# Reshaping a nanobody against a bacterial dehydratase

An arginine stands on a helix of our target, with a tyrosine one turn before it and an aspartate one turn after. The target is 4a-hydroxytetrahydrobiopterin dehydratase from Pseudomonadota, and the binder is a nanobody. All structures and outcomes here are a model's predictions, and none is measured.

Target: MSFDMSDELQGWERRDKPPTLYRRFSFERYAQTRAFLDALSVLCDEFKRHPQNISFGTTYVNVTLEPADDKVFASQDETFAARISALAEQGK

Starting nanobody: EVQLVESGGGQVETGGSLRLSCQASGSISSFSALAWFRQRPGKEREFVATIDLRLGLITYGSSVKGRFTISRDNAKSTVYLQMNSLKPEDTAVYYCYAGLGLRESWGQGTQVTVSS

Structure prediction before any mutation:
Amino acid sequence: MSFDMSDELQGWERRDKPPTLYRRFSFERYAQTRAFLDALSVLCDEFKRHPQNISFGTTYVNVTLEPADDKVFASQDETFAARISALAEQGK
Amino acid sequence: EVQLVESGGGQVETGGSLRLSCQASGSISSFSALAWFRQRPGKEREFVATIDLRLGLITYGSSVKGRFTISRDNAKSTVYLQMNSLKPEDTAVYYCYAGLGLRESWGQGTQVTVSS
Repeated sequence: MSFDMSDELQGWERRDKPPTLYRRFSFERYAQTRAFLDALSVLCDEFKRHPQNISFGTTYVNVTLEPADDKVFASQDETFAARISALAEQGK
Repeated sequence: EVQLVESGGGQVETGGSLRLSCQASGSISSFSALAWFRQRPGKEREFVATIDLRLGLITYGSSVKGRFTISRDNAKSTVYLQMNSLKPEDTAVYYCYAGLGLRESWGQGTQVTVSS
């Protein structure tokens, strides 16, 4: 059973109309939230790509992704989402 | 280490306005975040407003949204908090914050007192 999206997208909520990936990341202290946001900005520079929405508070960051091309998610989108998830794990 | 010094606090009547300033001893453009926090009497320090300089995001605490505005002047190495429509509940010590990753700098605070 494995034509589903990759395990790298665990924790992301997928919607189809319109196609989006959404994830909320939680942190214990504001400094950790800031460290994640800083790392995310570096990642965005590397990918030349910015999530469609980023919102945050003191202990959370919400990230929304839309497909890079043609309204359909592809492997580059999954790679970007997986890299964002990995940043959150580094702060733990 | 960058030092942050707040000014502009004071006593003001309900409905009034104040503008807080935070002077940094070095360039503020080297940080990833600039923020204001406050500590109300008998409460823990709470988030007021922030600028994320790398992602270009500004966020406000729910109790001040629509009334307070954070801004900065890079040439003067200064962060501002414009506070309008002040309420007695806004009485607090206000702290300036600057951060880069896990490294953070805090000012010593400036008192704002809003009389009814």

Numbering runs sequentially along each chain, with no antibody scheme. Each mutant is built on the running best and compared with it. Swapped residues are the binder's, and the residues they touch are the target's.

## Mutant 1

Ala33 in CDR1 rests on Arg34, Thr59 in CDR2 on Phe56, and Tyr97 in CDR3 on Tyr30. Would Ala33→Gly, Thr59→His and Tyr97→Gln cost some binding?

Yes, predicted binding falls, and the starting design stays. The model finds no reliable pose, so no single swap can be blamed.

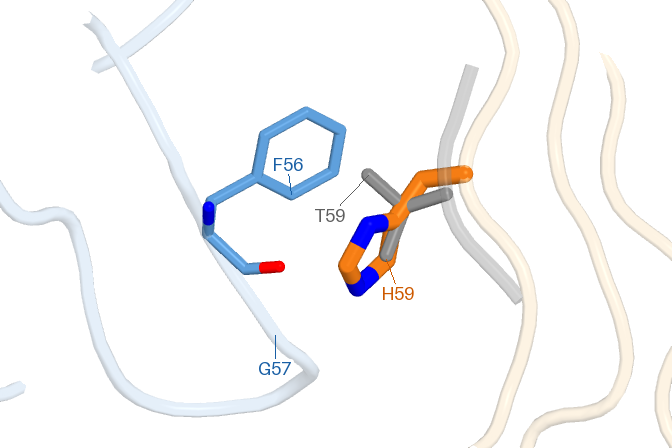
Thr59→His near target Phe56 and Gly57, overlaid on the earlier pose, with the old side chain gray, the new one orange and target residues blue. Dashes in these pictures mark polar contacts in a single prediction; a bond that most other predictions lack is treated as absent in the text.

## Mutant 2

Tyr97 meets Tyr30, while Leu102, also in CDR3, lies against Ala31, Gln32 and Ala35. Would Tyr97→Trp with Leu102→Gln boost affinity?

No, computed affinity goes down, and the placement is uncertain. Tryptophan may be too bulky, or polar glutamine may suit the alanines less well.

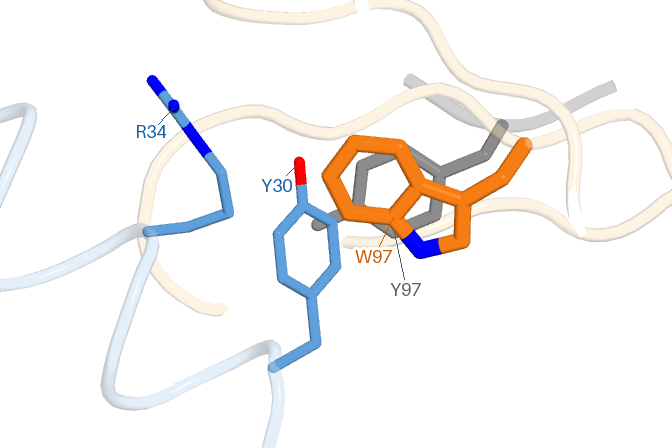
Tyr97→Trp beside target Tyr30 and Arg34.

## Mutant 3

Ser32 in CDR1 hydrogen-bonds to Asp38 and makes a backbone hydrogen bond with Arg34. Does Ser32→Gly bind about as well as the running best?

No, it is predicted to bind worse, with no trustworthy pose. Glycine offers Asp38 no side chain and may loosen the loop.

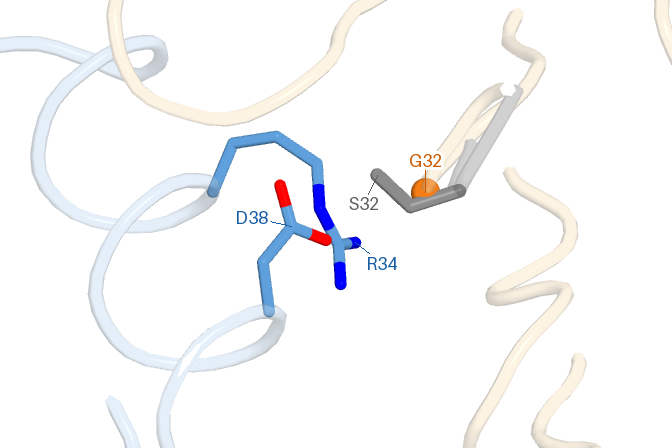
Ser32→Gly beside target Arg34 and Asp38.

## Mutant 4

Ala33 sets its methyl group against Arg34. Would Ala33→Trp weaken binding?

Yes, the modelled loss is large, and the binder cannot be placed with confidence. There is probably no room for an indole ring so close to the helix.

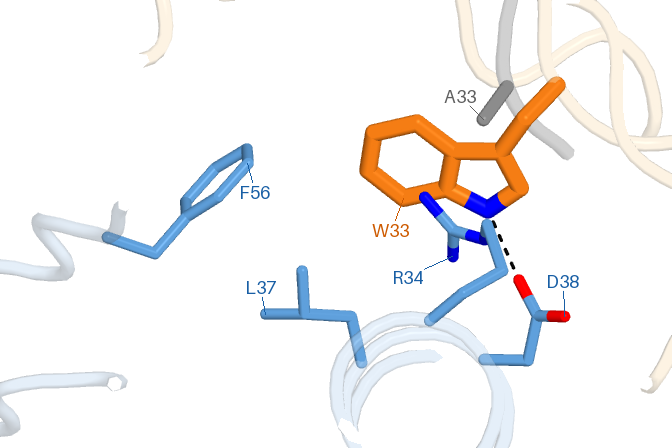
Ala33→Trp among target Arg34, Leu37, Asp38 and Phe56.

## Mutant 5

In CDR2, Asp52 forms a salt bridge with Arg34 and touches Phe56, but sits near the like-charged Asp38. Leu57 covers Ile54 and Phe56, and Leu100 in CDR3 grazes Asp38. Would Asp52→Tyr, Leu57→Phe and Leu100→Tyr raise affinity?

No, expected affinity drops sharply. Without a dependable pose, crowding by the new rings is only a guess.

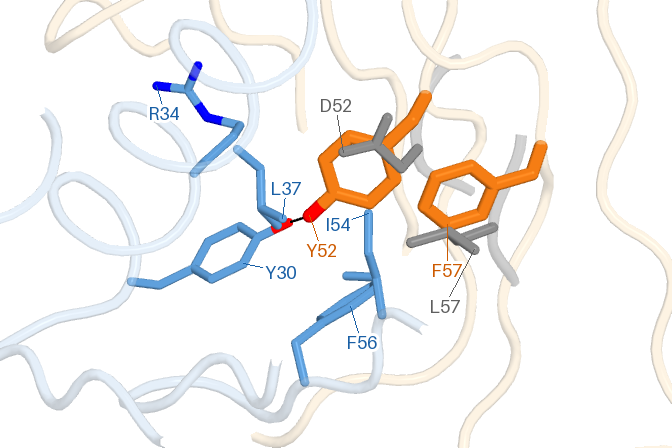
Asp52→Tyr and Leu57→Phe near target Arg34, Leu37, Ile54 and Phe56.

## Mutant 6

Ser32 bonds to Arg34 and Asp38, Asp52 pairs with Arg34, and Thr59 touches Phe56. True or false: Ser32→Arg, Asp52→Phe and Thr59→His leave binding about equal?

False; the mutant is predicted to bind better and becomes the running best. Arg32 lies along Asp38 and Val42, and Phe52 nestles against Arg34, Leu37 and Phe56. His59 touches Phe56 and Gly57 and hydrogen-bonds to the Phe56 backbone.

Binder Ala35, Phe47 and Thr50 gain packing against Tyr30, though binder Gly101 loses its backbone bond to Asp38. Trading a salt bridge for hydrophobic contact and less charge repulsion plausibly helps, but the swaps share the credit.

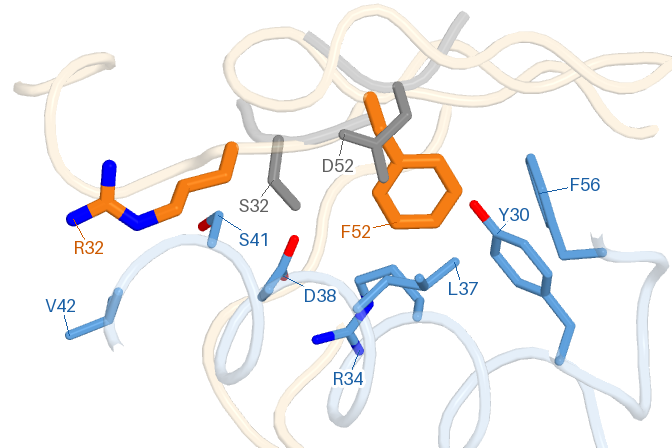
Asp52→Phe and Ser32→Arg near target Arg34, Leu37, Asp38, Val42 and Phe56.

## Mutant 7

Phe52 contacts Arg34, Leu37 and Phe56, and Leu57 contacts Ile54 and Phe56. Would Phe52→Trp with Leu57→Phe cost binding?

Yes, predicted binding falls steeply, and no convincing pose emerges. Enlarging both side chains may overfill the space around Phe56.

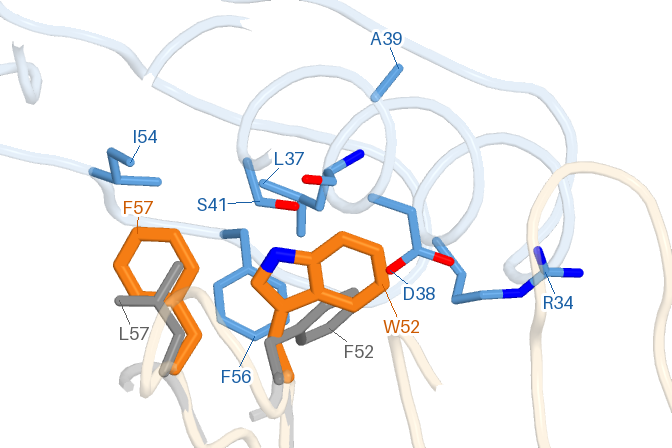
Phe52→Trp and Leu57→Phe, overlaid on the earlier pose, near target Arg34, Leu37, Ile54 and Phe56.

## Mutant 8

In CDR2 of the running best, Arg54 forms a salt bridge with Asp45, and Leu55 leans on Leu37 and Ser41. Would Arg54→Lys with Leu55→Tyr boost affinity?

No, computed affinity is far lower, and the pose is doubtful. Lysine keeps the charge, so the bulkier tyrosine is a natural suspect, though neither is tested alone.

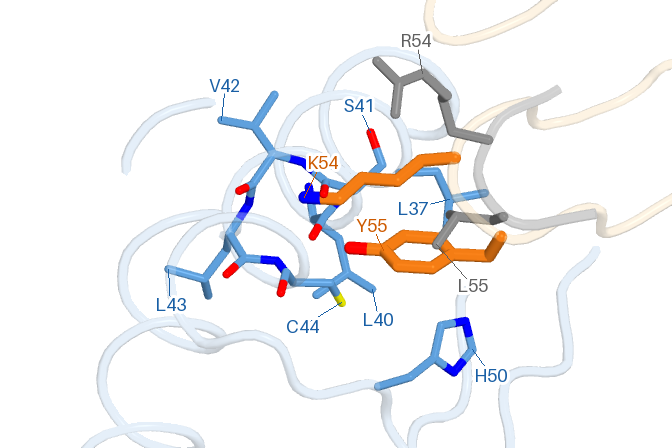
Leu55→Tyr and Arg54→Lys, overlaid on the earlier pose, near target Leu37, Leu40, Ser41 and His50.

## Mutant 9

Arg54 pairs with Asp45, Leu55 meets Leu37 and Ser41, and Arg103 in CDR3 brushes Arg34. Do Arg54→Pro, Leu55→Arg and Arg103→His leave binding roughly level?

No, the mutant is expected to bind far worse and has no reliable placement. Proline cannot form the salt bridge, and arginine probably suits greasy Leu37 poorly.

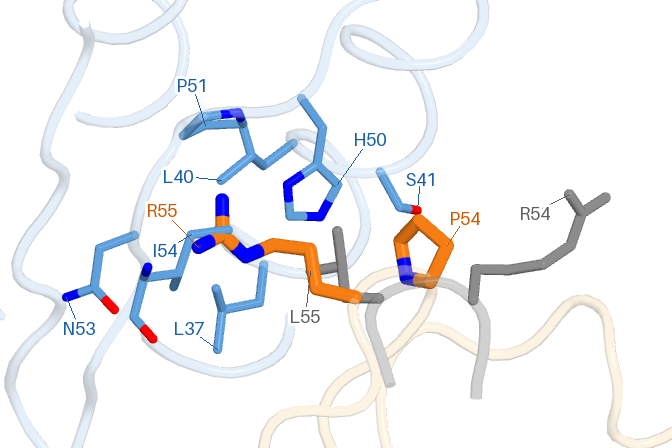
Leu55→Arg and Arg54→Pro, overlaid on the earlier pose, near target Leu37, Leu40, Ser41 and His50.

## Mutant 10

Leu55 sits against Leu37 and Ser41, while Gly99 in CDR3 skims Arg34 and Asp38. Would Leu55→Arg with Gly99→Leu give up some binding?

Yes, a great deal by prediction, and the pose is again unresolved. The recurring losses suggest that position 55 prefers a compact nonpolar side chain, although leucine at 99 could also obstruct.

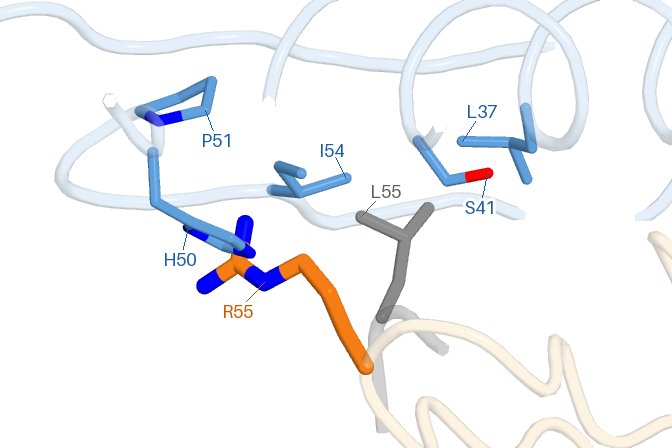
Leu55→Arg, overlaid on the earlier pose, near target Leu37, Ser41, His50 and Ile54.

## Mutant 11

Phe52 touches Arg34, Leu37 and Phe56, with Leu57 alongside on Ile54 and Phe56. Would Phe52→Tyr with Leu57→Val improve affinity?

No, modelled affinity plunges, and no credible pose is found. The added hydroxyl may be awkward to bury, or valine may be too short.

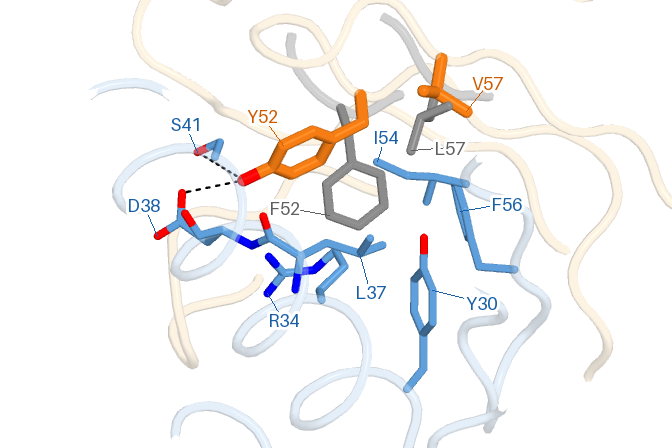
Phe52→Tyr and Leu57→Val near target Arg34, Leu37, Ile54 and Phe56.

## Mutant 12

Tyr97 rests on Tyr30 and now hydrogen-bonds to Arg34, which Leu100 only grazes. True or false: Tyr97→Gln with Leu100→Arg binds about like the running best?

False; predicted binding is far better, and both swaps carry forward. Gln97 makes only glancing contact with Tyr30 and Arg34, as does Arg100 with Arg34, so their own contacts do not explain the gain. Binder Gly99 and Arg103, however, gain backbone hydrogen bonds with Arg34. Perhaps the swaps let CDR3 settle around it.

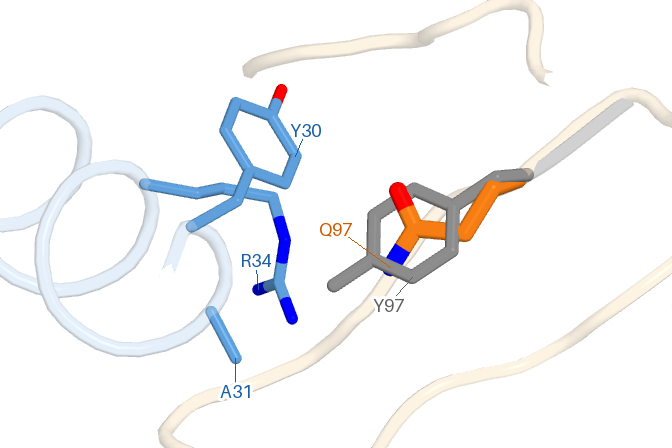
Tyr97→Gln near target Tyr30, Ala31 and Arg34.

## Mutant 13

Ala33 still rests on Arg34. Would Ala33→Gly alone cost binding?

No, the model predicts a gain, and this becomes the running best. Gly33 makes a backbone hydrogen bond with Asp38. Binder Phe31 gains packing on Ser41 and Val42 and a backbone bond to Ser41. Meanwhile binder Arg32 leaves Asp38 and Val42, and Gly99 loses its bond to Arg34.

Removing the methyl probably lets CDR1 reseat on the helix. All the swaps of mutant 1 are now present, so their effects seem to depend on the surrounding sequence.

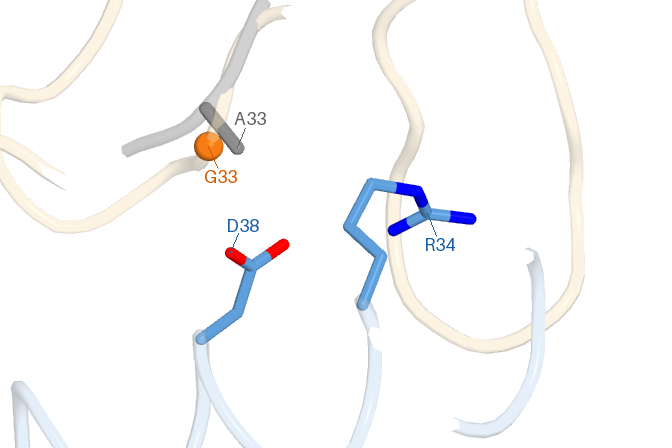
Ala33→Gly beside target Arg34 and Asp38.

## Mutant 14

Phe31 in CDR1 spans Ser41, Val42 and Asp45, with a backbone bond to Ser41. Would Phe31→Leu boost affinity?

No, computed affinity falls a long way, and the pose becomes unreliable. Leucine is also hydrophobic, so the ring's broad, flat shape probably matters.

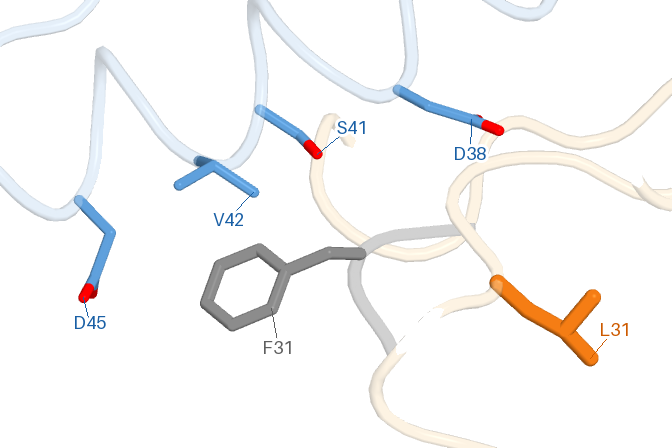
Phe31→Leu, overlaid on the earlier pose, near target Asp38, Ser41, Val42 and Asp45.

## Mutant 15

Phe31 covers Ser41, Val42 and Asp45. Thr50 in CDR2 hydrogen-bonds to Tyr30 and touches it and Phe56, while Gly99 skims Arg34 and Asp38. Do Phe31→Ile, Thr50→Lys and Gly99→Ser leave binding about equal?

No, predicted binding is far worse, with no secure placement. Losing the ring might suffice, and a long, charged lysine may fit badly between the target's aromatics.

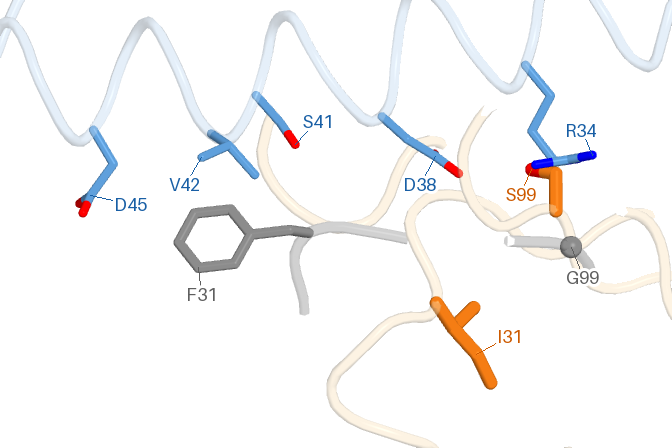
Phe31→Ile and Gly99→Ser, overlaid on the earlier pose, near target Arg34, Asp38, Ser41, Val42 and Asp45.

## Mutant 16

Ala98 and Arg100 in CDR3 both just brush Arg34. Would Ala98→Trp with Arg100→Glu cost binding?

No, expected binding is about the same, and the running best stays. The new residues also just brush Arg34, and binder Gly99 regains its backbone bond there. These side chains probably point away from the interface, which would excuse both added bulk and reversed charge.

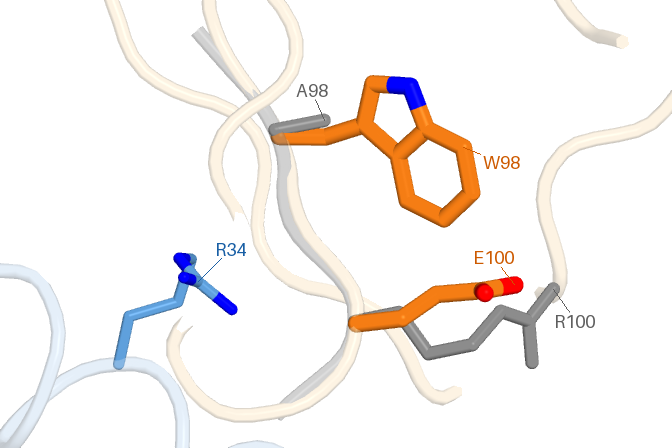
Ala98→Trp and Arg100→Glu near target Arg34.

## Mutant 17

Phe52 lies against Arg34, Leu37 and Phe56, and Leu57 against Ile54 and Phe56. Would Phe52→Met with Leu57→Val raise affinity?

No, predicted affinity is much lower. Both new residues keep those partners, and Met52 adds Asp38. Binder Arg32 reaches Asp38 and Leu55 reaches Ile54, but binder Phe31 loses its hold on Ser41 and Val42. The smaller side chains may shift the binder enough to unseat CDR1.

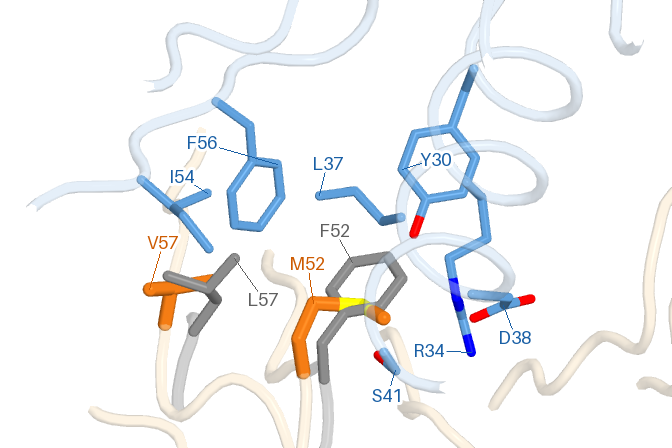
Phe52→Met and Leu57→Val near target Arg34, Leu37, Asp38, Ile54 and Phe56.

## The resulting design

Mutant 13 is the overall best, carrying Ser32→Arg, Ala33→Gly, Asp52→Phe, Thr59→His, Tyr97→Gln and Leu100→Arg. Its interface is modelled confidently, and it is predicted to bind far better than the start.

Final nanobody: EVQLVESGGGQVETGGSLRLSCQASGSISSFRGLAWFRQRPGKEREFVATIFLRLGLIHYGSSVKGRFTISRDNAKSTVYLQMNSLKPEDTAVYYCQAGRGLRESWGQGTQVTVSS

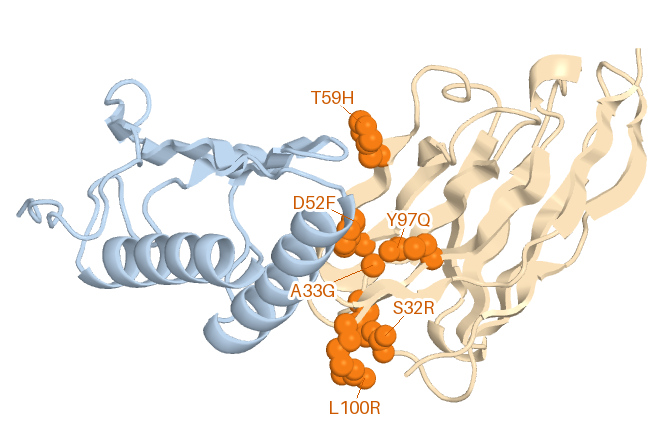
The whole final complex, with the target pale blue, the binder pale orange and side chains that differ from the start as orange spheres.

## What this target wants

Along the target's helix, the predictions favor an aromatic ring at binder position 31 over Ser41, Val42 and Asp45, and glycine at 33 beside Asp38. Single swaps support both choices.

Around target Leu37, Ile54 and Phe56, they favor nonpolar side chains of the right size: binder Phe52, Leu55 and Leu57. Binder Arg54 supplies a positive charge for Asp45, and His59 hydrogen-bonds to the target's strand. Binder Ala35, Phe37, Phe47 and Thr50 surround target Tyr30, while the CDR3 backbone engages Arg34 in a loop carrying Gln97. This evidence is less direct, coming from combined swaps or contacts alone. Positions 98 and 100 appear tolerant.

The predictions argue against bulk at binder position 33, aliphatic replacements at 31, tyrosine or arginine at 55, and resizing the Phe52 and Leu57 pair.